Point mutations in a minibinder against bacterial 7,8-dihydroneopterin aldolase

Target sequence: MIIKINEIQLFGYHGLYEEEKENGQNFIISLSIDIDYMDNNDKIENTLDYTKILNEVKDTFNQKRYNLIESLAVAISDNLMTNKKIKSLDISIKKESPPIDAKLSSVEVNLRKIR

Starting binder sequence: MTPEELLAEAQRLFRQADLSPWNRKKYGNIINNFERLLKAAQAGDEEALVKLERNIRWVERAIEELRAILAEQAAQ

Computed backbone of the complex, before any changes:
Amino acid sequence: MIIKINEIQLFGYHGLYEEEKENGQNFIISLSIDIDYMDNNDKIENTLDYTKILNEVKDTFNQKRYNLIESLAVAISDNLMTNKKIKSLDISIKKESPPIDAKLSSVEVNLRKIR
Amino acid sequence: MTPEELLAEAQRLFRQADLSPWNRKKYGNIINNFERLLKAAQAGDEEALVKLERNIRWVERAIEELRAILAEQAAQ
Repeated sequence: MIIKINEIQLFGYHGLYEEEKENGQNFIISLSIDIDYMDNNDKIENTLDYTKILNEVKDTFNQKRYNLIESLAVAISDNLMTNKKIKSLDISIKKESPPIDAKLSSVEVNLRKIR
Repeated sequence: MTPEELLAEAQRLFRQADLSPWNRKKYGNIINNFERLLKAAQAGDEEALVKLERNIRWVERAIEELRAILAEQAAQ
């Protein structure tokens, strides 16, 4: 069963550029989570708790500043994969490009973790 | 535009626009940082001047985006 949590918006100071560290920016995080099929009997303890997932994403996102968004993606995915119900996880992290020499609107990292 | 003119325009648009909490934090941080750098550069801080120049493009983009937000709000 695939559960998608789309476009989690978080404000943070991740980035290699000094202006990113000082100004901050919005990050957009999307998750695609594969869990083993089970009869949950309409009970949250028998399935993936979306609120708990969101809190773990927020906590990891805010706990440490990363220079590289791929490092942020690794940190978030590793923490989420401690949940043994998760068979595999895709994470996407997107940020606006710094307004410098290139005509580039955004940078996006996609990472897949398989159990 | 001079750094002083950029700051004044960004501040004017920021006060005028009806911003989400996300956009208020984004543009507020850019504007406040630019103001601090401008004051330091005017006081003779050469490192602040270099940082100020790097931040010009951030403020220019903020102005463009704030103008687009205001135009969208006026069309409603």

The site on the target comprises the helical residues E19, E20, E22 and N23, the strand residues Q9, L10, F11, N26 and E96, and the loop residues Y13, S97, P98, P99 and I100. It mixes acidic and amide side chains with aromatic and proline surfaces. The 76-residue binder faces it with its second and third helices. All structures and binding outcomes here are computed, and none has been checked by experiment. Each mutant carries one change to the binder and is compared with the running best, which is initially the starting design.

Predicted affinity after R57E stands below that of the running best. In the third helix, binder R57 lies against target P99 and I100, whereas the mutant yields no reliable model of the complex. Glutamate offers less aliphatic length to this nonpolar loop and brings negative charge toward an acidic site, and either could account for the loss. R57 stays.

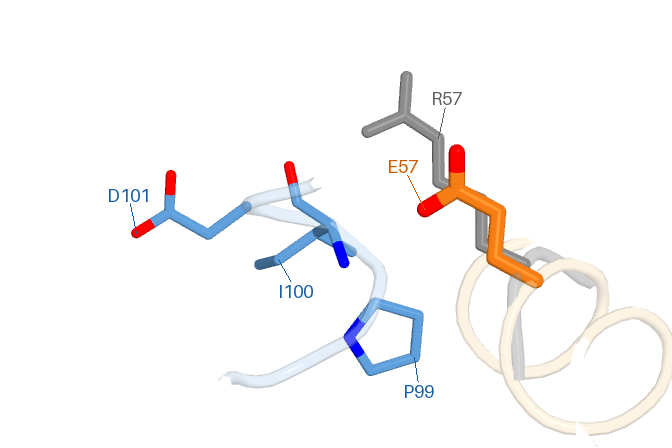
R57E near target P99, I100 and D101, with the old side chain in gray, the new one in orange and target residues in blue. These views use one predicted model apiece and draw its polar contacts as dashes; a bond that most other predictions lack is treated as absent in the text.

If the binder takes on E65Q, its engagement with the target will likely be enhanced. Binder E65, also in the third helix, sits close to the like-charged target E96, and Q65 forms a hydrogen bond with that residue instead. An amide of nearly the same size apparently turns a repulsion into an attraction. The mutant becomes the running best.

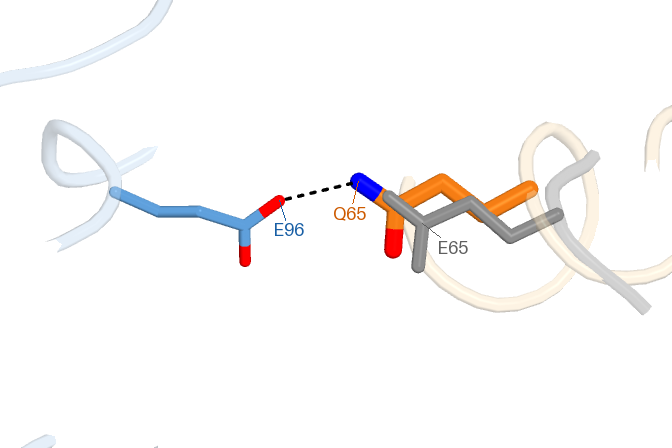
E65Q beside target E96.

Relative to the running best, N55Q is predicted to favor complex formation. Both amides hydrogen-bond to target N23 from the third helix. In the mutant, binder N29 also packs against N23, while a salt bridge between binder K51 and target E22 is lost. The extra methylene may let the neighboring side chains settle more closely around N23. N55Q is carried forward with E65Q.

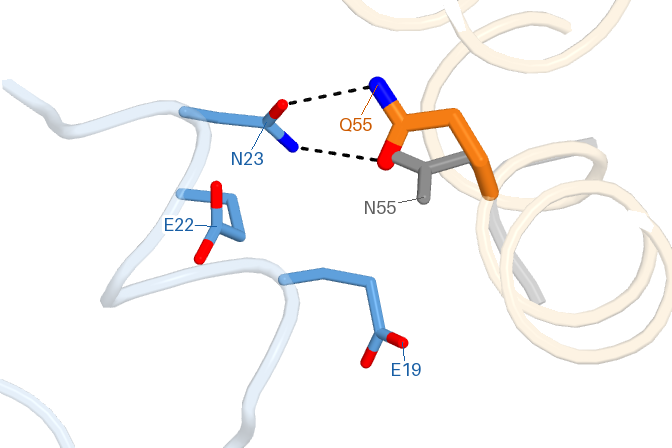
N55Q with target E19, E22 and N23.

W58F leaves the modelled hold of the binder on the target much looser. From the third helix, binder W58 spans target E19, P98, P99 and I100, linking the helical part of the site to the proline loop. With phenylalanine, the complex cannot be placed with confidence. The smaller ring probably covers too little of this surface, and W58 is retained.

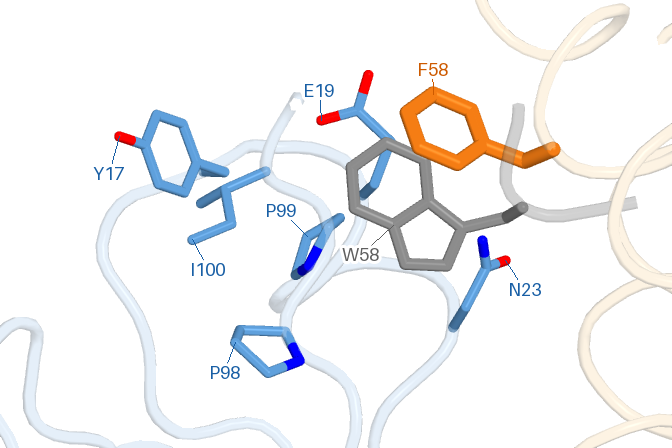
W58F among target Y17, E19, N23, P98, P99 and I100.

The R54Q variant is predicted to lose much of its affinity. Binder R54, in the third helix, packs against target E19, which Q54 only grazes. Binder Q55 gains contact with E19 without making up the difference. The length of arginine, and perhaps its positive charge beside a glutamate, seems to matter even without a salt bridge. The mutation is dropped.

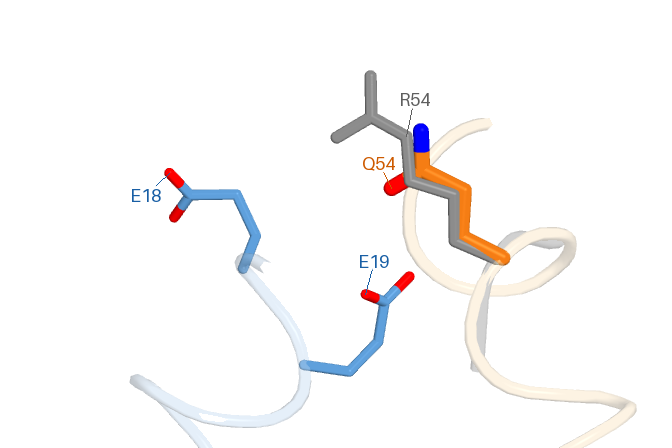
R54Q near target E18 and E19.

Computed affinity after R54Y falls below that of the running best. Tyrosine also keeps only marginal contact with target E19, so bulk alone does not appear to replace the flexible, charged arginine. The contacts do not show why the penalty is smaller than with glutamine. R54 remains.

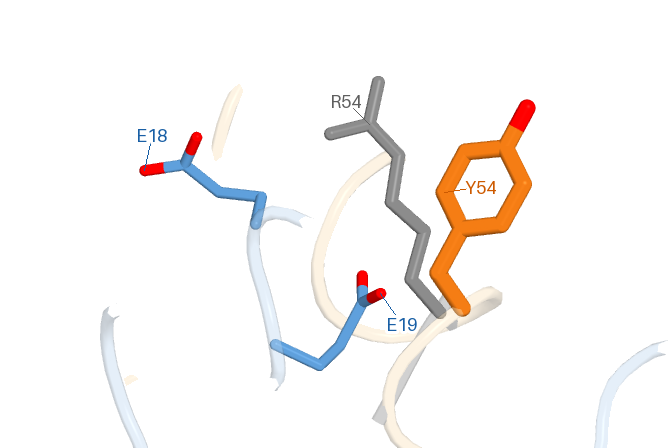
R54Y near target E18 and E19.

With N29D, engagement with the target will likely be severely impaired. Binder N29, in the second helix, hydrogen-bonds to target Y13 and to the backbone of N23, and also packs against N23. The mutant gives no dependable bound structure. Aspartate has almost the same shape, so the probable causes are the loss of the amide hydrogen-bond donor and the new negative charge. N29 is kept.

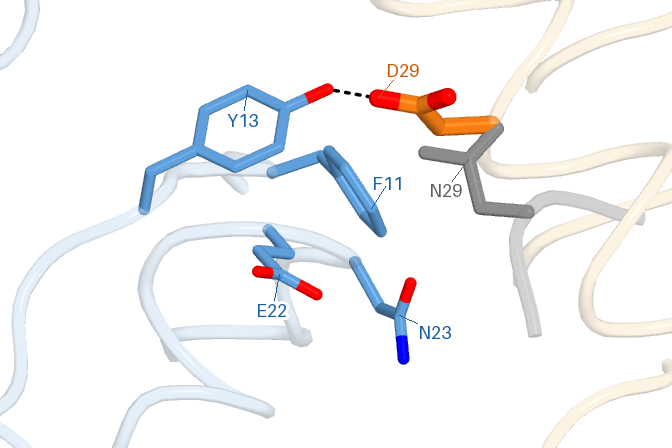
N29D with target F11, Y13, E22 and N23.

Relative to the running best, R61L is predicted to strongly disfavor complex formation. Binder R61, in the third helix, forms a salt bridge with target E96, hydrogen-bonds to the backbone of S97 and packs against E96 and P99. Leucine keeps only the P99 contact, and the bond from binder Q65 to E96 also disappears. Nonpolar packing seems unable to stand in for the guanidinium group, so R61 stays.

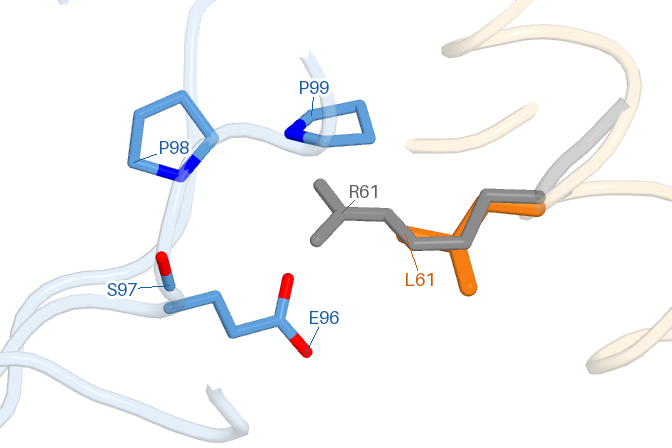
R61L alongside target E96, S97, P98 and P99.

K26R leaves the predicted hold on the target far looser. Binder K26 reaches from the second helix to form a salt bridge with target E96. Arginine preserves the bridge and adds contact with target F11, while binder W58 gains contact with target N23. These contacts do not explain the loss, although the larger charged group may fit poorly near an E96 already engaged by binder R61 and Q65. The mutant is set aside.

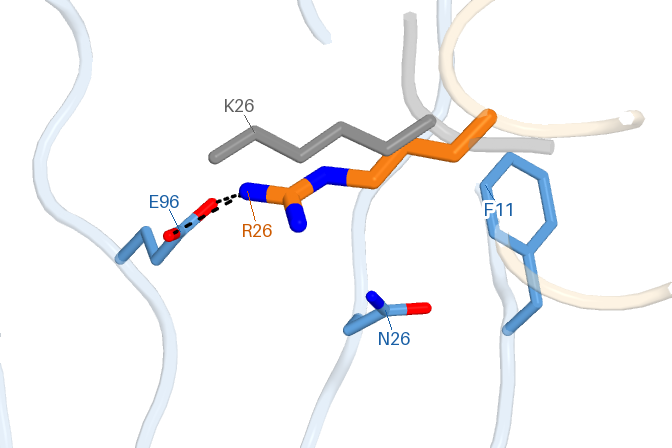
K26R with target F11, N26 and E96.

The K25Q variant is expected to keep about the same affinity. At this position in the second helix, lysine and glutamine both rest against target F11. The contact plausibly depends on the methylene groups they share, with little contribution from charge. With no clear gain, the running best keeps K25.

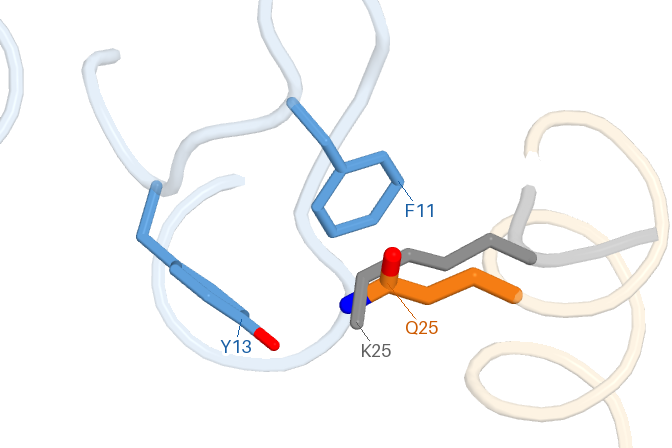
K25Q near target F11 and Y13.

Modelled affinity after I30Y stands below that of the running best. Binder I30, in the second helix, packs against target N23, as does tyrosine. Elsewhere, binder Q55 gains packing on target E19 and a hydrogen bond to E22, and binder W58 reaches target Y17, but binder R54 loses E19. The large ring may shift the third helix into a less favorable arrangement despite the added contacts. I30 is retained.

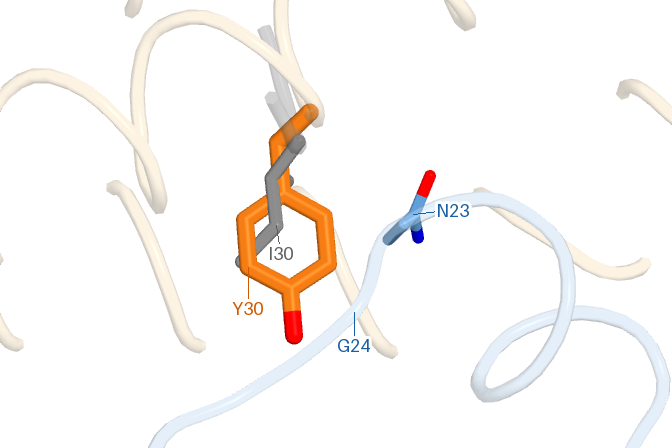
I30Y beside target N23 and G24.

If the binder takes on K25F, its engagement with the target will likely be greatly impaired. Phenylalanine still packs against target F11, and binder Q55 gains contact with target E19, so the contacts give no evident cause. Since glutamine is tolerated, lost charge is an unlikely explanation, and a rigid ring may simply fit worse than a slender, flexible chain. K25 stays.

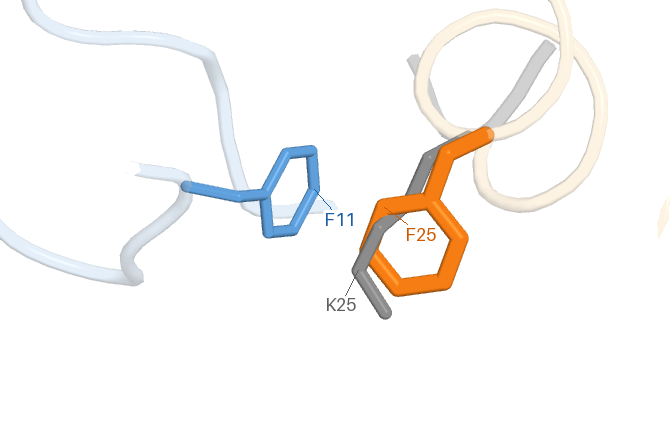
K25F beside target F11.

Relative to the running best, I30Q seems in the model to disfavor complex formation. Glutamine maintains contact with target N23, but binder N29 no longer packs against that residue. Binder Q55 and R57 gain contact with target E19 and I100, respectively. Together with I30Y, this suggests that compact, nonpolar isoleucine best supports the arrangement around N23. The mutation is not adopted.

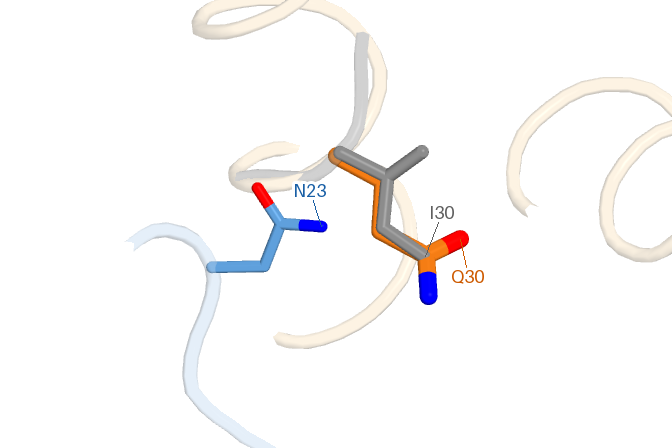
I30Q beside target N23.

K26Q leaves the computed hold on the target much looser. Glutamine gives up the salt bridge to target E96, instead packing against target Q25 and hydrogen-bonding to the backbone of target N26. Binder R61 and Q65 lose their contacts with E96 as well. The lysine thus appears to help organize the whole polar cluster, and it is kept.

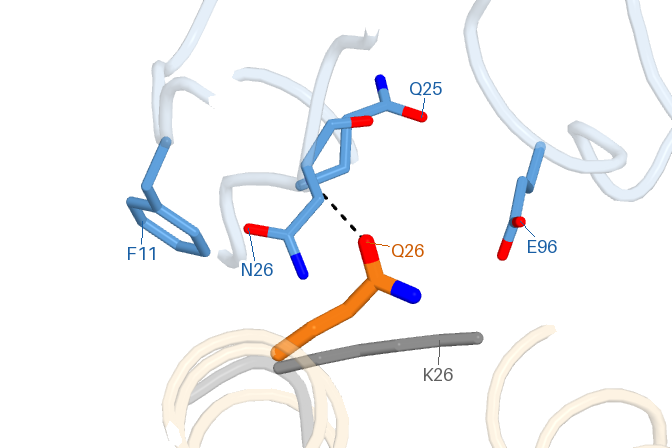
K26Q with target F11, Q25, N26 and E96.

The K26L variant suffers a large predicted loss of affinity. Leucine packs against target F11, and the links from binder positions 26, 61 and 65 to target E96 again vanish. New contacts, from binder W58 to target N23 and from binder R61 to target S97, do not compensate. Given that arginine also fares poorly, the position seems to need the shape of lysine as well as its charge. K26 remains.

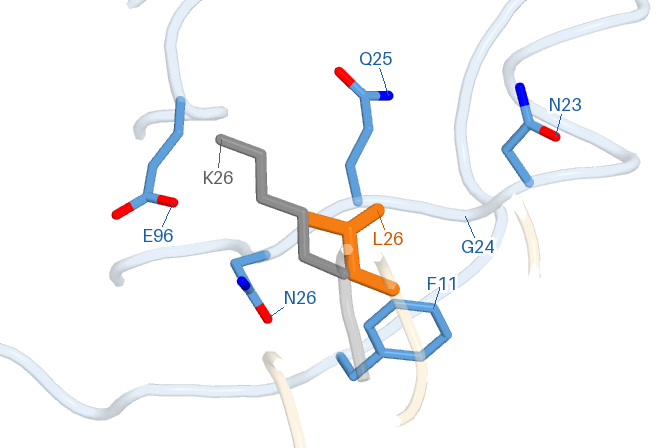
K26L among target F11, N23, G24, Q25, N26 and E96.

Predicted affinity after W58M stands far below that of the running best. The packing of binder W58 against target E19, P98, P99 and I100 gives way to a complex with no well-defined arrangement. Neither flexible methionine nor the smaller aromatic phenylalanine serves here, which points to a need for the broad indole ring. W58 stays.

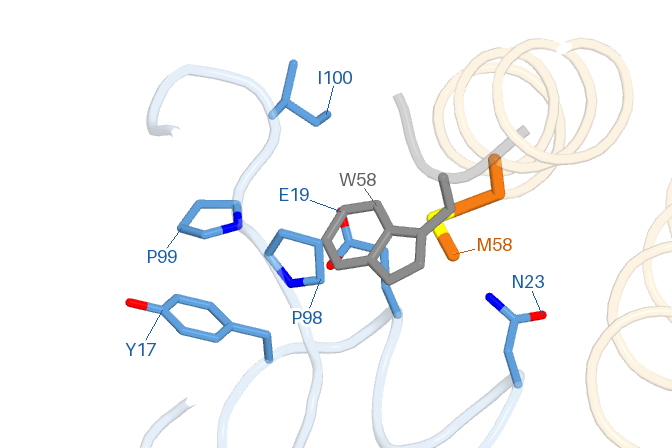
W58M among target Y17, E19, N23, P98, P99 and I100.

With R61D, engagement with the target will likely be sharply impaired. Aspartate touches target P99 but loses the salt bridge to E96 and the hydrogen bond to the S97 backbone. Binder Q55 gains contact with target E19, while binder Q65 again parts from E96. Charge repulsion may contribute, but the similar result with leucine implicates the missing arginine interactions. The mutation is discarded.

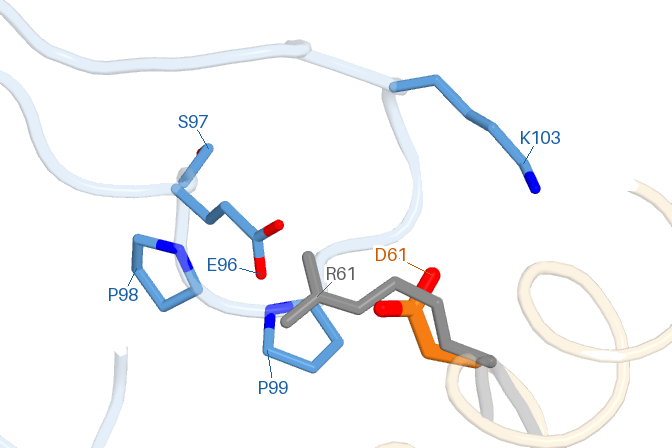
R61D with target E96, S97, P98, P99 and K103.

Relative to the running best, W22I is predicted to favor complex formation. Binder W22, in the second helix, packs against target Q9, N26 and I28, and its backbone hydrogen-bonds to target N26. Isoleucine gives up that bond and the I28 contact, keeps the packing on Q9 and N26, and adds L10 and F11. The smaller branched side chain probably sits more snugly against the strand. This mutant becomes the running best.

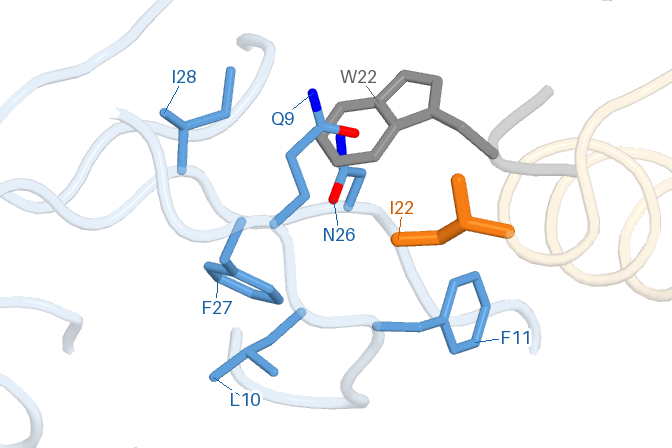
W22I against target Q9, L10, F11, N26, F27 and I28.

The best design overall carries W22I+N55Q+E65Q. It has a confidently modelled interface and is predicted to bind far better than the starting design.

Final binder sequence: MTPEELLAEAQRLFRQADLSPINRKKYGNIINNFERLLKAAQAGDEEALVKLERQIRWVERAIEQLRAILAEQAAQ

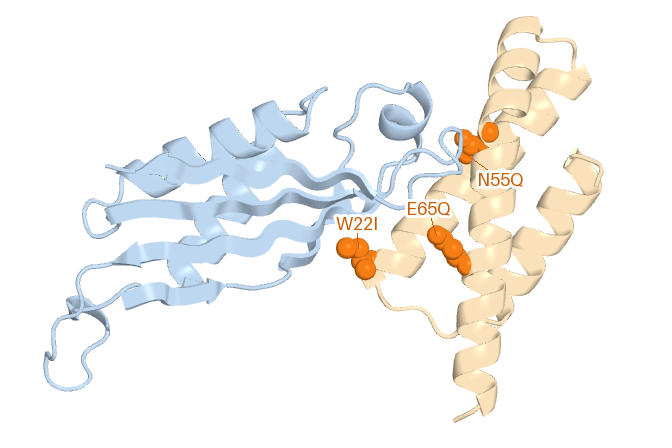
The final complex, with the target in pale blue, the binder in pale orange and the side chains that differ from the start as orange spheres.

The predictions favor a binder that meets target E96 with lysine at position 26, arginine at 61 and neutral glutamine at 65. Around target N23, they favor amides at binder positions 29 and 55, with glutamine preferred to asparagine at 55, and a compact isoleucine at 30. Binder N33 and R36 also engage the target's N23 and E22 region in the final model, but were not varied. Tryptophan at binder position 58 covers the surface between target E19 and the P98 and P99 loop, flanked by arginines at 54 and 57. Against the target strand from Q9 to F11, isoleucine is preferred to tryptophan at binder position 22, and either lysine or glutamine suits 25.

The predictions disfavor acidic residues at binder positions 29, 57, 61 and 65, smaller side chains at 58, and the aromatic replacements tried at 25, 30 and 54. Glutamine is likewise disfavored at 26, 30 and 54, as is leucine in place of the basic partners of target E96. Even lysine to arginine at 26 is costly, so the modelled site appears to select for side-chain shape as well as charge.